# Varying an antibody against a Paenibacillus PTS EIIB protein

The target was a PTS EIIB type-2 domain-containing protein from Paenibacillus: MRKIIVVCNSGLGTSIMIRMNVEALLKEFGLKAWVEHTDVTSMEAHDADLIIGSSYILDSLDSISGIEMIGLEDLIDRQYLKKMLTESTTFQLWVG

The starting antibody Fv, numbered sequentially along each chain, was: VH: EVQLVQSGAEVKKPGESLKISCKGSGYDFARYFIGWVRQMPGKGLEWMGIIKPLNSKIRYSPSFQGQVTISADKSISTAYLQWSSLKASDTAMYYCARTESPRIRLPFYAYWGQGTLVTVSS VL: QSVLTQPPSVSGAPGQRVTISCTGSSSNIGGGTIVHWYQQLPGTAPKLLIYGYKLRASGVPDRFSGSKSGTSASLAITGLQSEDEADYYCQSFDRSLSAWVFGGGTKLTVL

The predicted pose of the binder on its target:
């Protein structure tokens, strides 16, 4: 099962908004994936295919896990998120 | 246009120190990852490590951890690879390379420097 | 010994099809990690050819294609041309090493 993790440290509303926009875009592209959110300290316990979060949070991490990470500069705009997803190697491979 | 220009070839003796450079231009240097790749004479490519100059976050390959130092100076758009004490086995071509996207953290290298040949011999 | 195993050499005549394999393990390709391919022409820096196991980099002709199955990836070159004579490297992430790794490389000779 495809798995997307949304990483956030602040604002329950913001993390919910990102997750809702990701789920809406998955539906728009006819894709199925498990989407959940977690904090930074729990991220290594997850076997994710794609990680999405604010650039501020993700810039404090490295890519040692080999999982593609998408850093967002705008956490709310769905069209911005769509652009970032369509530029993602992992997402491109899912769309085919 | 994106360019990575590396410092010139080096001829050194065992035990000497060395710092080679990779200057990026044509883009926002600090925002993109820079990786270092070794190629020993007649051999394949080896991933050495990667740095994001904006915050100096570094990851080394286990094979190179403690053997080299990767660094960057974002004020002059330059990444560095450094040895405190060279060995003959360090004789190789060294490439720097930049990732495709600043916001997508997946280390595949779309832009490469021309390489720096380091020769270490008695 | 490379974590990702490639044949040391392959050859083909102009116009023919060749394939280059990249065999890994469950800790890298078999674990679903992304695979990239690079071309290195003699005396030059490597050049990104394929990313994400099948997506072509900008300017790469469609006669280059990539695929992945199980613990292995494959680069296919059709319509072989003399300028395709080069070294080819696969790259992936290995979870056991927590590192990006290259295959040992394959020298392609055009006969």
């Amino acid at each position: 099962m495809r798995k997307i993790i949304v990483v956030c440290n602040s604002g329950l509303g913001t993390s919910i908004m990102i997750r809702m926009n990701v789920e809406a875009l998955l539906k728009e592209f006819g894709l199925k994936a498990w989407v959940e959110h977690t904090d930074v300290t729990s991220m290594e316990a997850h076997d994710a295919d794609l990680i999405i979060g604010s650039s501020y949070i993700l810039d404090s991490l490295d890519s040692i896990s080999g999982i593609e990470m998408i850093g967002l500069e705008d956490l709310i705009d769905r069209q911005y998120l769509k652009k970032m997803l369509t530029e993602s190697t992992t997402f491109q491979l899912w769309v085919g | 246009e994106v360019q990575l220009v590396q410092s010139g070839a080096e001829v050194k003796k065992p035990g000497e120190s060395l710092k080679i450079s990779c200057k990026g231009s044509g883009y926002d240097f600090a925002r993109y990852f820079i990786g270092w790749v070794r190629q020993m004479p007649g051999k394949g490519l080896e991933w050495m490590g990667i740095i994001k100059p904006l915050n100096s976050k570094i990851r080394y390959s286990p094979s190179f951890q403690g053997q080299v130092t990767i660094s960057a100076d974002k004020s002059i758009s330059t990444a560095y690879l450094q040895w405190s004490s060279l060995k003959a086995s360090d004789t190789a071509m060294y490439y720097c390379a930049r990732t495709e996207s600043p916001r997508i953290r997946l280390p595949f290298y779309a832009y490469w420097g021309q390489g720096t040949l380091v020769t270490v011999s008695s | 010994q490379s974590v990702l195993t490639q044949p040391p050499s392959v050859s083909g005549a102009p116009g023919q099809r060749v394939t280059i394999s990249c065999t890994g393990s469950s800790s890298n390709i078999g674990g679903g990690t992304i695979v990239h391919w690079y071309q290195q022409l003699p005396g030059t820096a490597p050049k990104l050819l394929i990313y994400g196991y099948k997506l072509r980099a900008s300017g790469v002709p469609d006669r280059f294609s990539g695929s992945k199955s199980g613990t292995s990836a494959s680069l296919a070159i059709t319509g072989l041309q003399s300028e395709d004579e080069a070294d080819y490297y696969c790259q992936s992430f290995d979870r056991s090493l927590s590192a990006w790794v290259f295959g040992g490389g394959t020298k392609l000779t055009v006969l």

All structures and outcomes below were predicted by computation, not measured.

## The VL side of the interface

Step 1 made the replacement VL F93S in CDR-L3, where the phenylalanine had rested against target loop residues I64, S65 and G66. With it, the binder ranked below the starting design in predicted binding, and F93 stayed. The variant could not be placed reliably on the target; serine was probably too small to cover this loop.

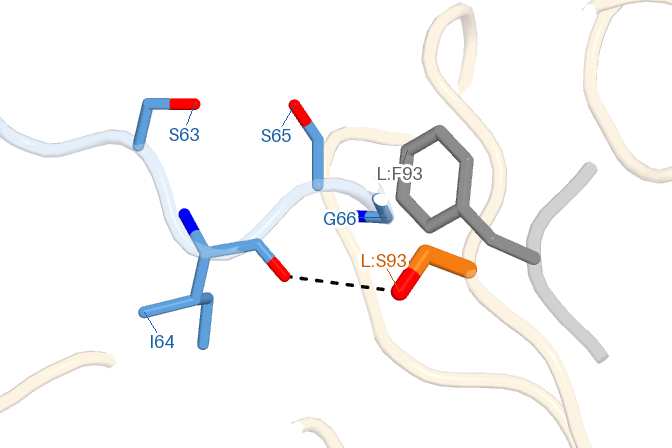
VL F93S is shown beside target I64, S65 and G66, with the old side chain gray, the new one orange and target residues blue. These views use one predicted model apiece and draw its polar contacts as dashes; only those that persist from model to model count as bonds in the text.

Step 2 tried VL S98W, at a CDR-L3 position with no consistent target contact. Predicted affinity fell as a result, and the replacement was dropped. No dependable binding arrangement emerged, so the cause remained unclear.

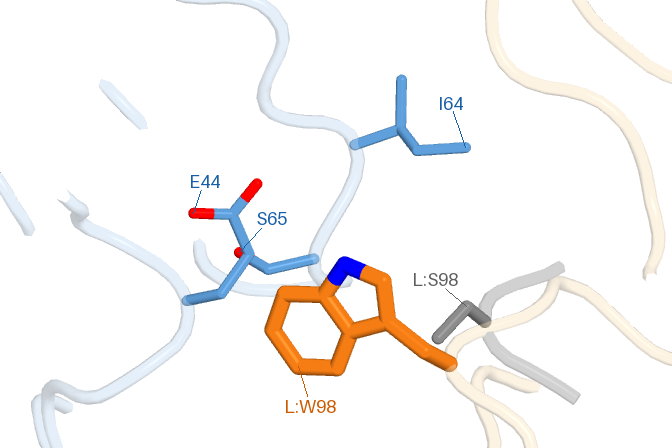
VL S98W is shown with target E44, I64 and S65.

Step 3 introduced VL Y51W in the framework, where the tyrosine had lain against target T89 and hydrogen-bonded to target Q92. Relative to the starting design, this made a far poorer predicted binder, and Y51 stayed. The modelled complex was uncertain, but tryptophan is bulkier and lacks the hydroxyl, so it may have fitted this helix badly.

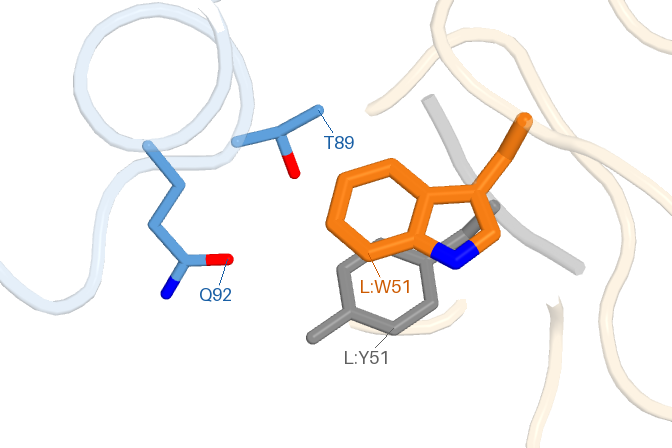
VL Y51W is shown beside target T89 and Q92.

Step 4 made VL I34H in CDR-L1, where the isoleucine had contacted target T89. This rendered the antibody more potent in predicted binding, and it became the best design so far. The histidine lay against target E68, T89 and T90 and hydrogen-bonded to T90. A polar ring probably suited these acidic and hydroxyl-bearing neighbours better than a hydrocarbon did.

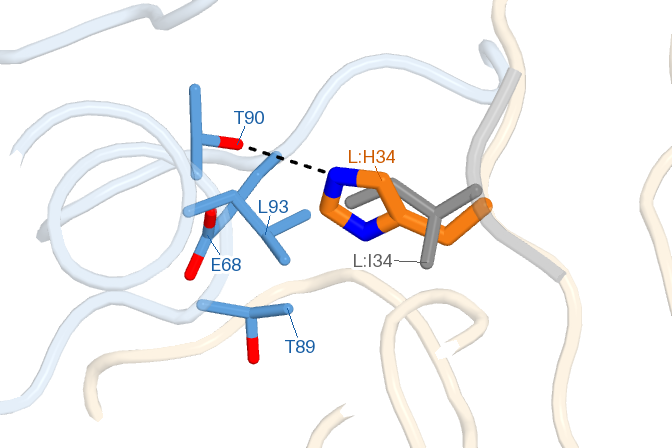
VL I34H is shown among target E68, T89, T90 and L93.

## CDR-H3 and the neighbouring VL loops

Step 5 tried VH F108H in CDR-H3, where the phenylalanine had only grazed target T89. The variant was predicted to rank alongside the best design so far and was not kept. Histidine grazed the same residue, suggesting that either ring contributed little. A salt bridge from VH R105 to target D59 disappeared without evident cost.

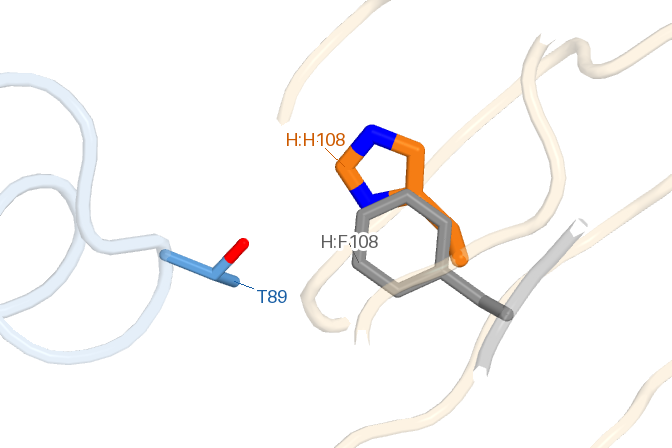
VH F108H is shown beside target T89.

Step 6 combined VH R105D with VL G52N/S98M. VH R105 had touched target L58, D59 and M69, with a salt bridge to D59 and hydrogen bonds to the L58 and M69 backbones. VL G52 had brushed target T89 and L93, while VL S98 had no regular partner. Together the replacements caused a large loss of predicted affinity, and all were discarded. No reliable complex was obtained. Placing an aspartate near target D59 could have caused repulsion, but no replacement could be singled out.

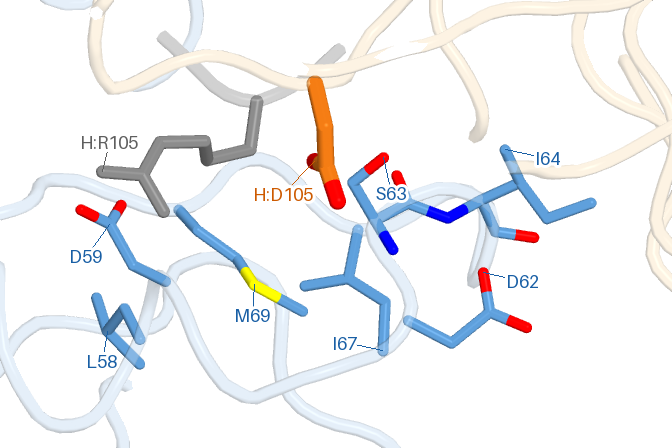
VH R105D is shown near target L58, D59 and M69, with the variant laid onto the earlier design's pose.

Step 7 introduced VL T33Y in CDR-L1, where the threonine had scarcely reached target G66. Compared with the best design so far, this gave a better predicted binder, and it was carried forward. The tyrosine settled against target G66. Glycine leaves its backbone exposed, which probably offered a good surface for a flat ring.

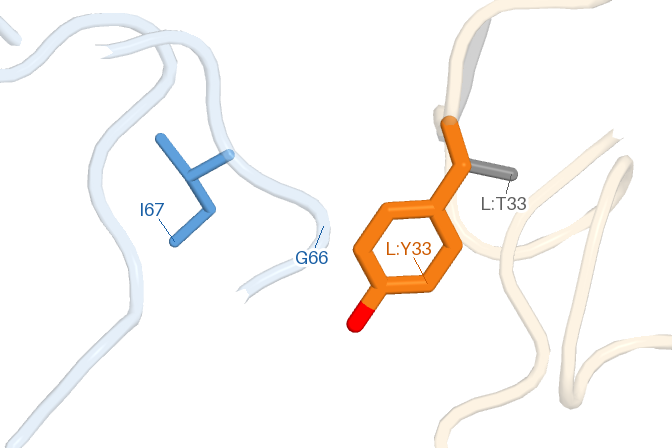
VL T33Y is shown beside target G66 and I67.

Step 8 made VL F93T, replacing the ring that covered target I64, S65 and G66. This left the antibody far less potent in predicted binding, and F93 was retained. Threonine reached only target G66, and VL H34 lost its packing against target T89 and T90. VH R103 and I104 gained some packing, although VH R103 lost a salt bridge to target E87. As with serine, a small polar side chain seemed unable to stand in for the ring.

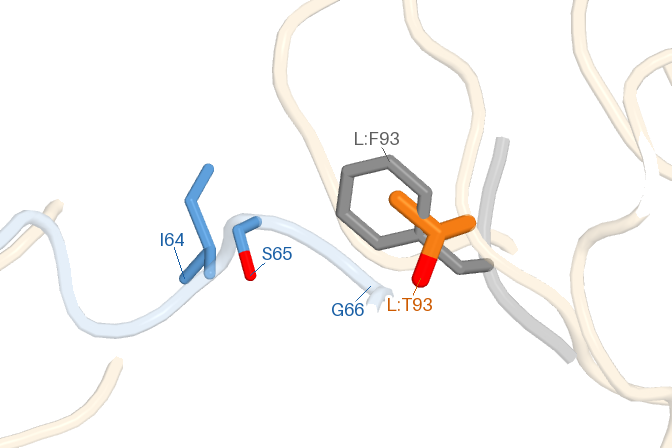
VL F93T is shown beside target I64, S65 and G66.

Step 9 tried VH P107I, at a CDR-H3 position with no lasting target contact. With it, the binder was predicted to rank above the best design so far, and the replacement was kept. Isoleucine made no lasting contact either, but VH R103 now packed against target E73, VH I104 against target E87 and VL W100 against target S65, while VL H34 lost its packing on target T89. The benefit was probably indirect: removing proline's backbone constraint may have let nearby residues settle differently.

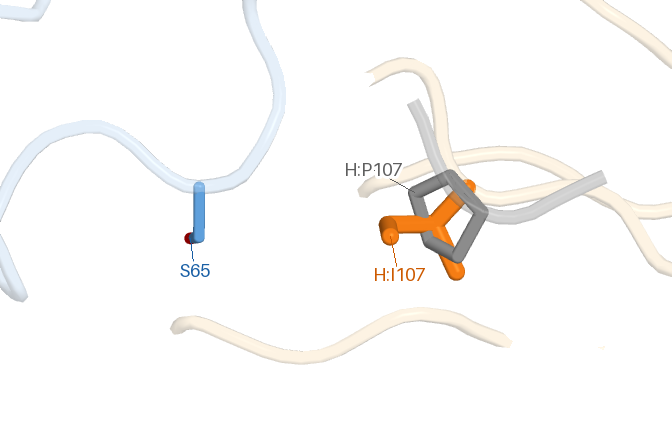
VH P107I is shown with target S65.

## CDR-H3 along the target strand, and CDR-H2

Step 10 made VH R103H. The arginine had formed a backbone-to-backbone hydrogen bond with target G71, lain against target E73 and M84, and made a salt bridge to E73. Predicted affinity was neither gained nor lost to any clear degree, and R103 stayed. Histidine preserved the backbone bond and the target M84 contact, and exchanged target E73 for a hydrogen bond to target E87. The salt bridge therefore seemed replaceable.

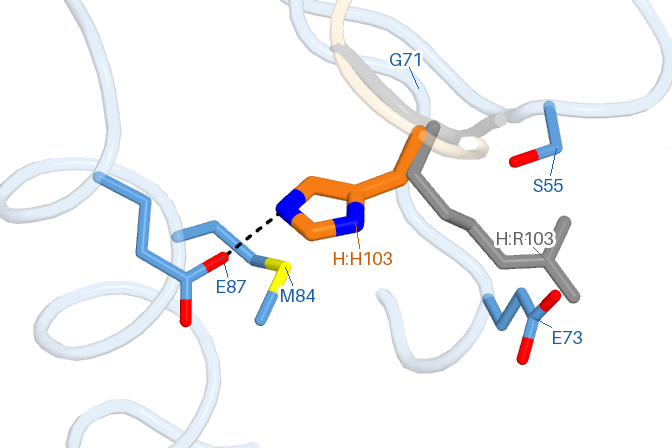
VH R103H is shown among target G71, E73, M84 and E87.

Step 11 introduced VH R105S. At this stage the arginine hydrogen-bonded to the backbone of target L58, rested on target M69 and paired with its backbone. Against the best design so far, the variant was a far poorer predicted binder and was set aside. Serine kept the target M69 contacts and added a hydrogen bond there, and VL H34 regained target T89, but the bond to target L58 vanished. Arginine's long, positively charged reach toward target L58 and D59 probably mattered, which would also fit the aspartate variant.

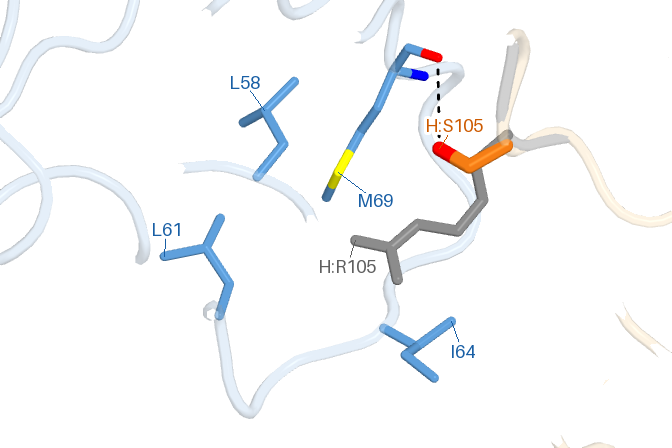
VH R105S is shown with target L58, L61, I64 and M69.

Step 12 combined VH I104V with VL R95L/W100N. VH I104 had contacted target E68, M84 and E87, VL R95 had skimmed target H46, and VL W100 had leaned on target S65. The set rendered the antibody less potent in predicted binding and was not kept. Valine touched target E68 and S88, while neither new VL residue held a contact. Lost packing on either chain might have explained the decline.

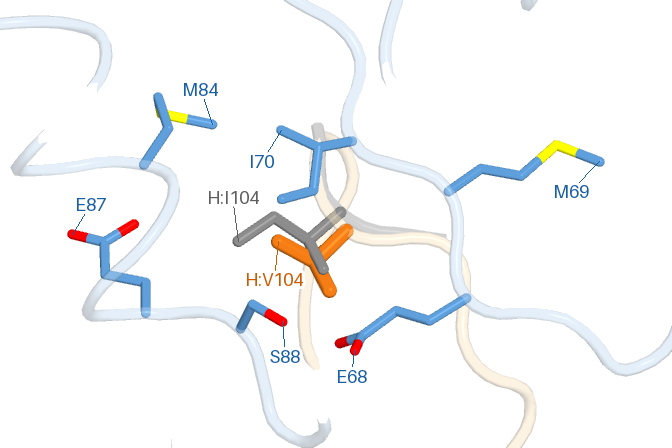
VH I104V is shown among target E68, M84, E87 and S88.

Step 13 tried VH K52Y in CDR-H2, where the lysine had lain against target D59 and formed a salt bridge with it. The variant ranked about level with the best design so far in predicted binding, so K52 stayed. Tyrosine packed against target D59 and hydrogen-bonded to it, and VH R59 gained a hydrogen bond to the target I64 backbone. These bonds apparently offset the lost charge pair.

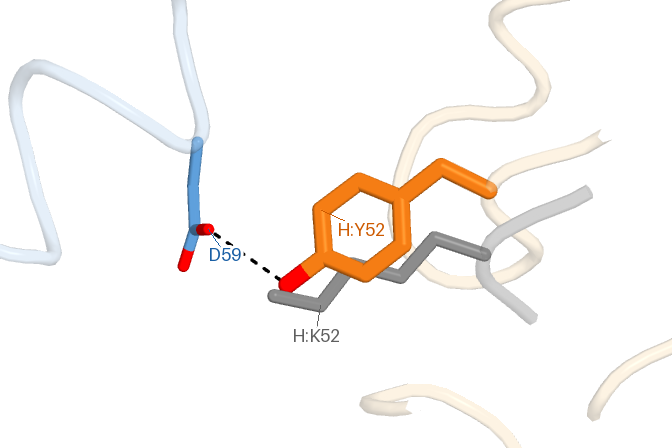
VH K52Y is shown beside target D59.

Step 14 made VH I104K, replacing the isoleucine that sat against target E68, M84 and E87. Predicted affinity was lost as a result, and I104 was retained. Lysine touched target E68 and I70 and hydrogen-bonded to target T89 but, like valine, no longer packed against target M84 or E87. Despite the nearby acids, hydrophobic fit seemed more valuable here than positive charge.

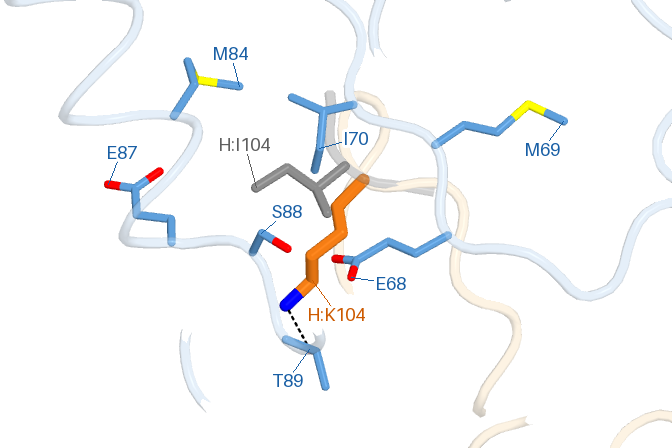
VH I104K is shown among target E68, I70, M84, E87 and T89.

Step 15 introduced VH K52Y/E100P/R103L. VH K52 had been paired with target D59, VH E100 had no consistent contact, and VH R103 had engaged target G71, E73 and M84. Relative to the best design so far, the combination made a better predicted binder and was kept. Tyrosine again hydrogen-bonded to target D59, and proline held no contact. Leucine gave up the salt bridge but retained the backbone bond to target G71 and the packing on target E73 and M84. Elsewhere, VH F33 met target S63, VH L54 met target D59, and VH R59 bonded to the target I64 backbone. Proline may have stiffened CDR-H3, and leucine may have suited the target methionine. Neither was tested alone, however, and VH K52Y alone had been neutral, so the gain could be assigned only to the combination.

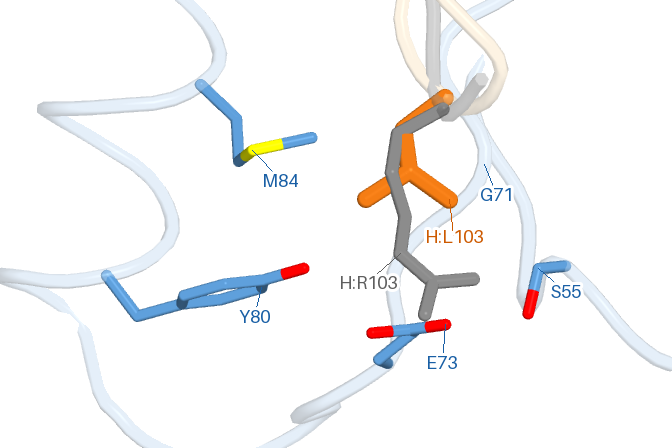
VH R103L is shown among target G71, E73, Y80 and M84.

## The interface as a whole

The best design overall carried VH K52Y/E100P/R103L/P107I and VL T33Y/I34H, and it ranked far above the start in predicted binding.

Its sequence was: VH: EVQLVQSGAEVKKPGESLKISCKGSGYDFARYFIGWVRQMPGKGLEWMGIIYPLNSKIRYSPSFQGQVTISADKSISTAYLQWSSLKASDTAMYYCARTPSPLIRLIFYAYWGQGTLVTVSS VL: QSVLTQPPSVSGAPGQRVTISCTGSSSNIGGGYHVHWYQQLPGTAPKLLIYGYKLRASGVPDRFSGSKSGTSASLAITGLQSEDEADYYCQSFDRSLSAWVFGGGTKLTVL

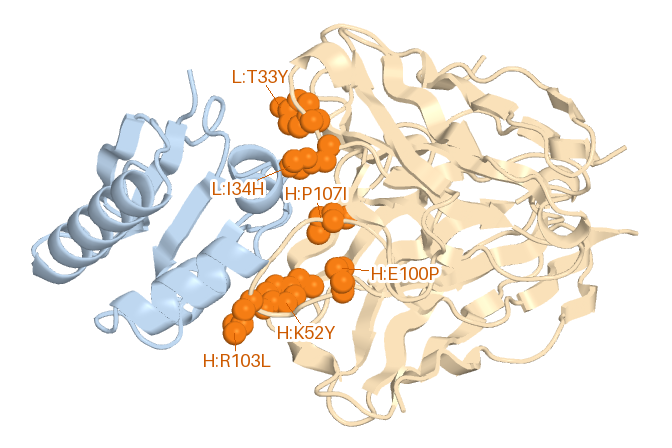
The whole final complex is shown with the target pale blue, the binder pale orange and the side chains that differ from the start as orange spheres.

The predictions favored a CDR-H3 whose backbone paired with target M69 and G71, with a long, positive arginine at VH 105 and a hydrophobic isoleucine at VH 104. Isoleucine was preferred to proline at VH 107. Salt bridges appeared optional at VH 103, which accepted histidine or, in combination, leucine, and at VH 52, where tyrosine could hydrogen-bond to target D59.

In VL, the predictions favored aromatic rings at 33 and 93 against target G66, a hydrogen-bonding histidine at 34 beside target T90, and tyrosine at 51 against target T89. They argued against small polar residues at VL 93 or VH 105, lysine at VH 104, and tryptophan at VL 51 or 98.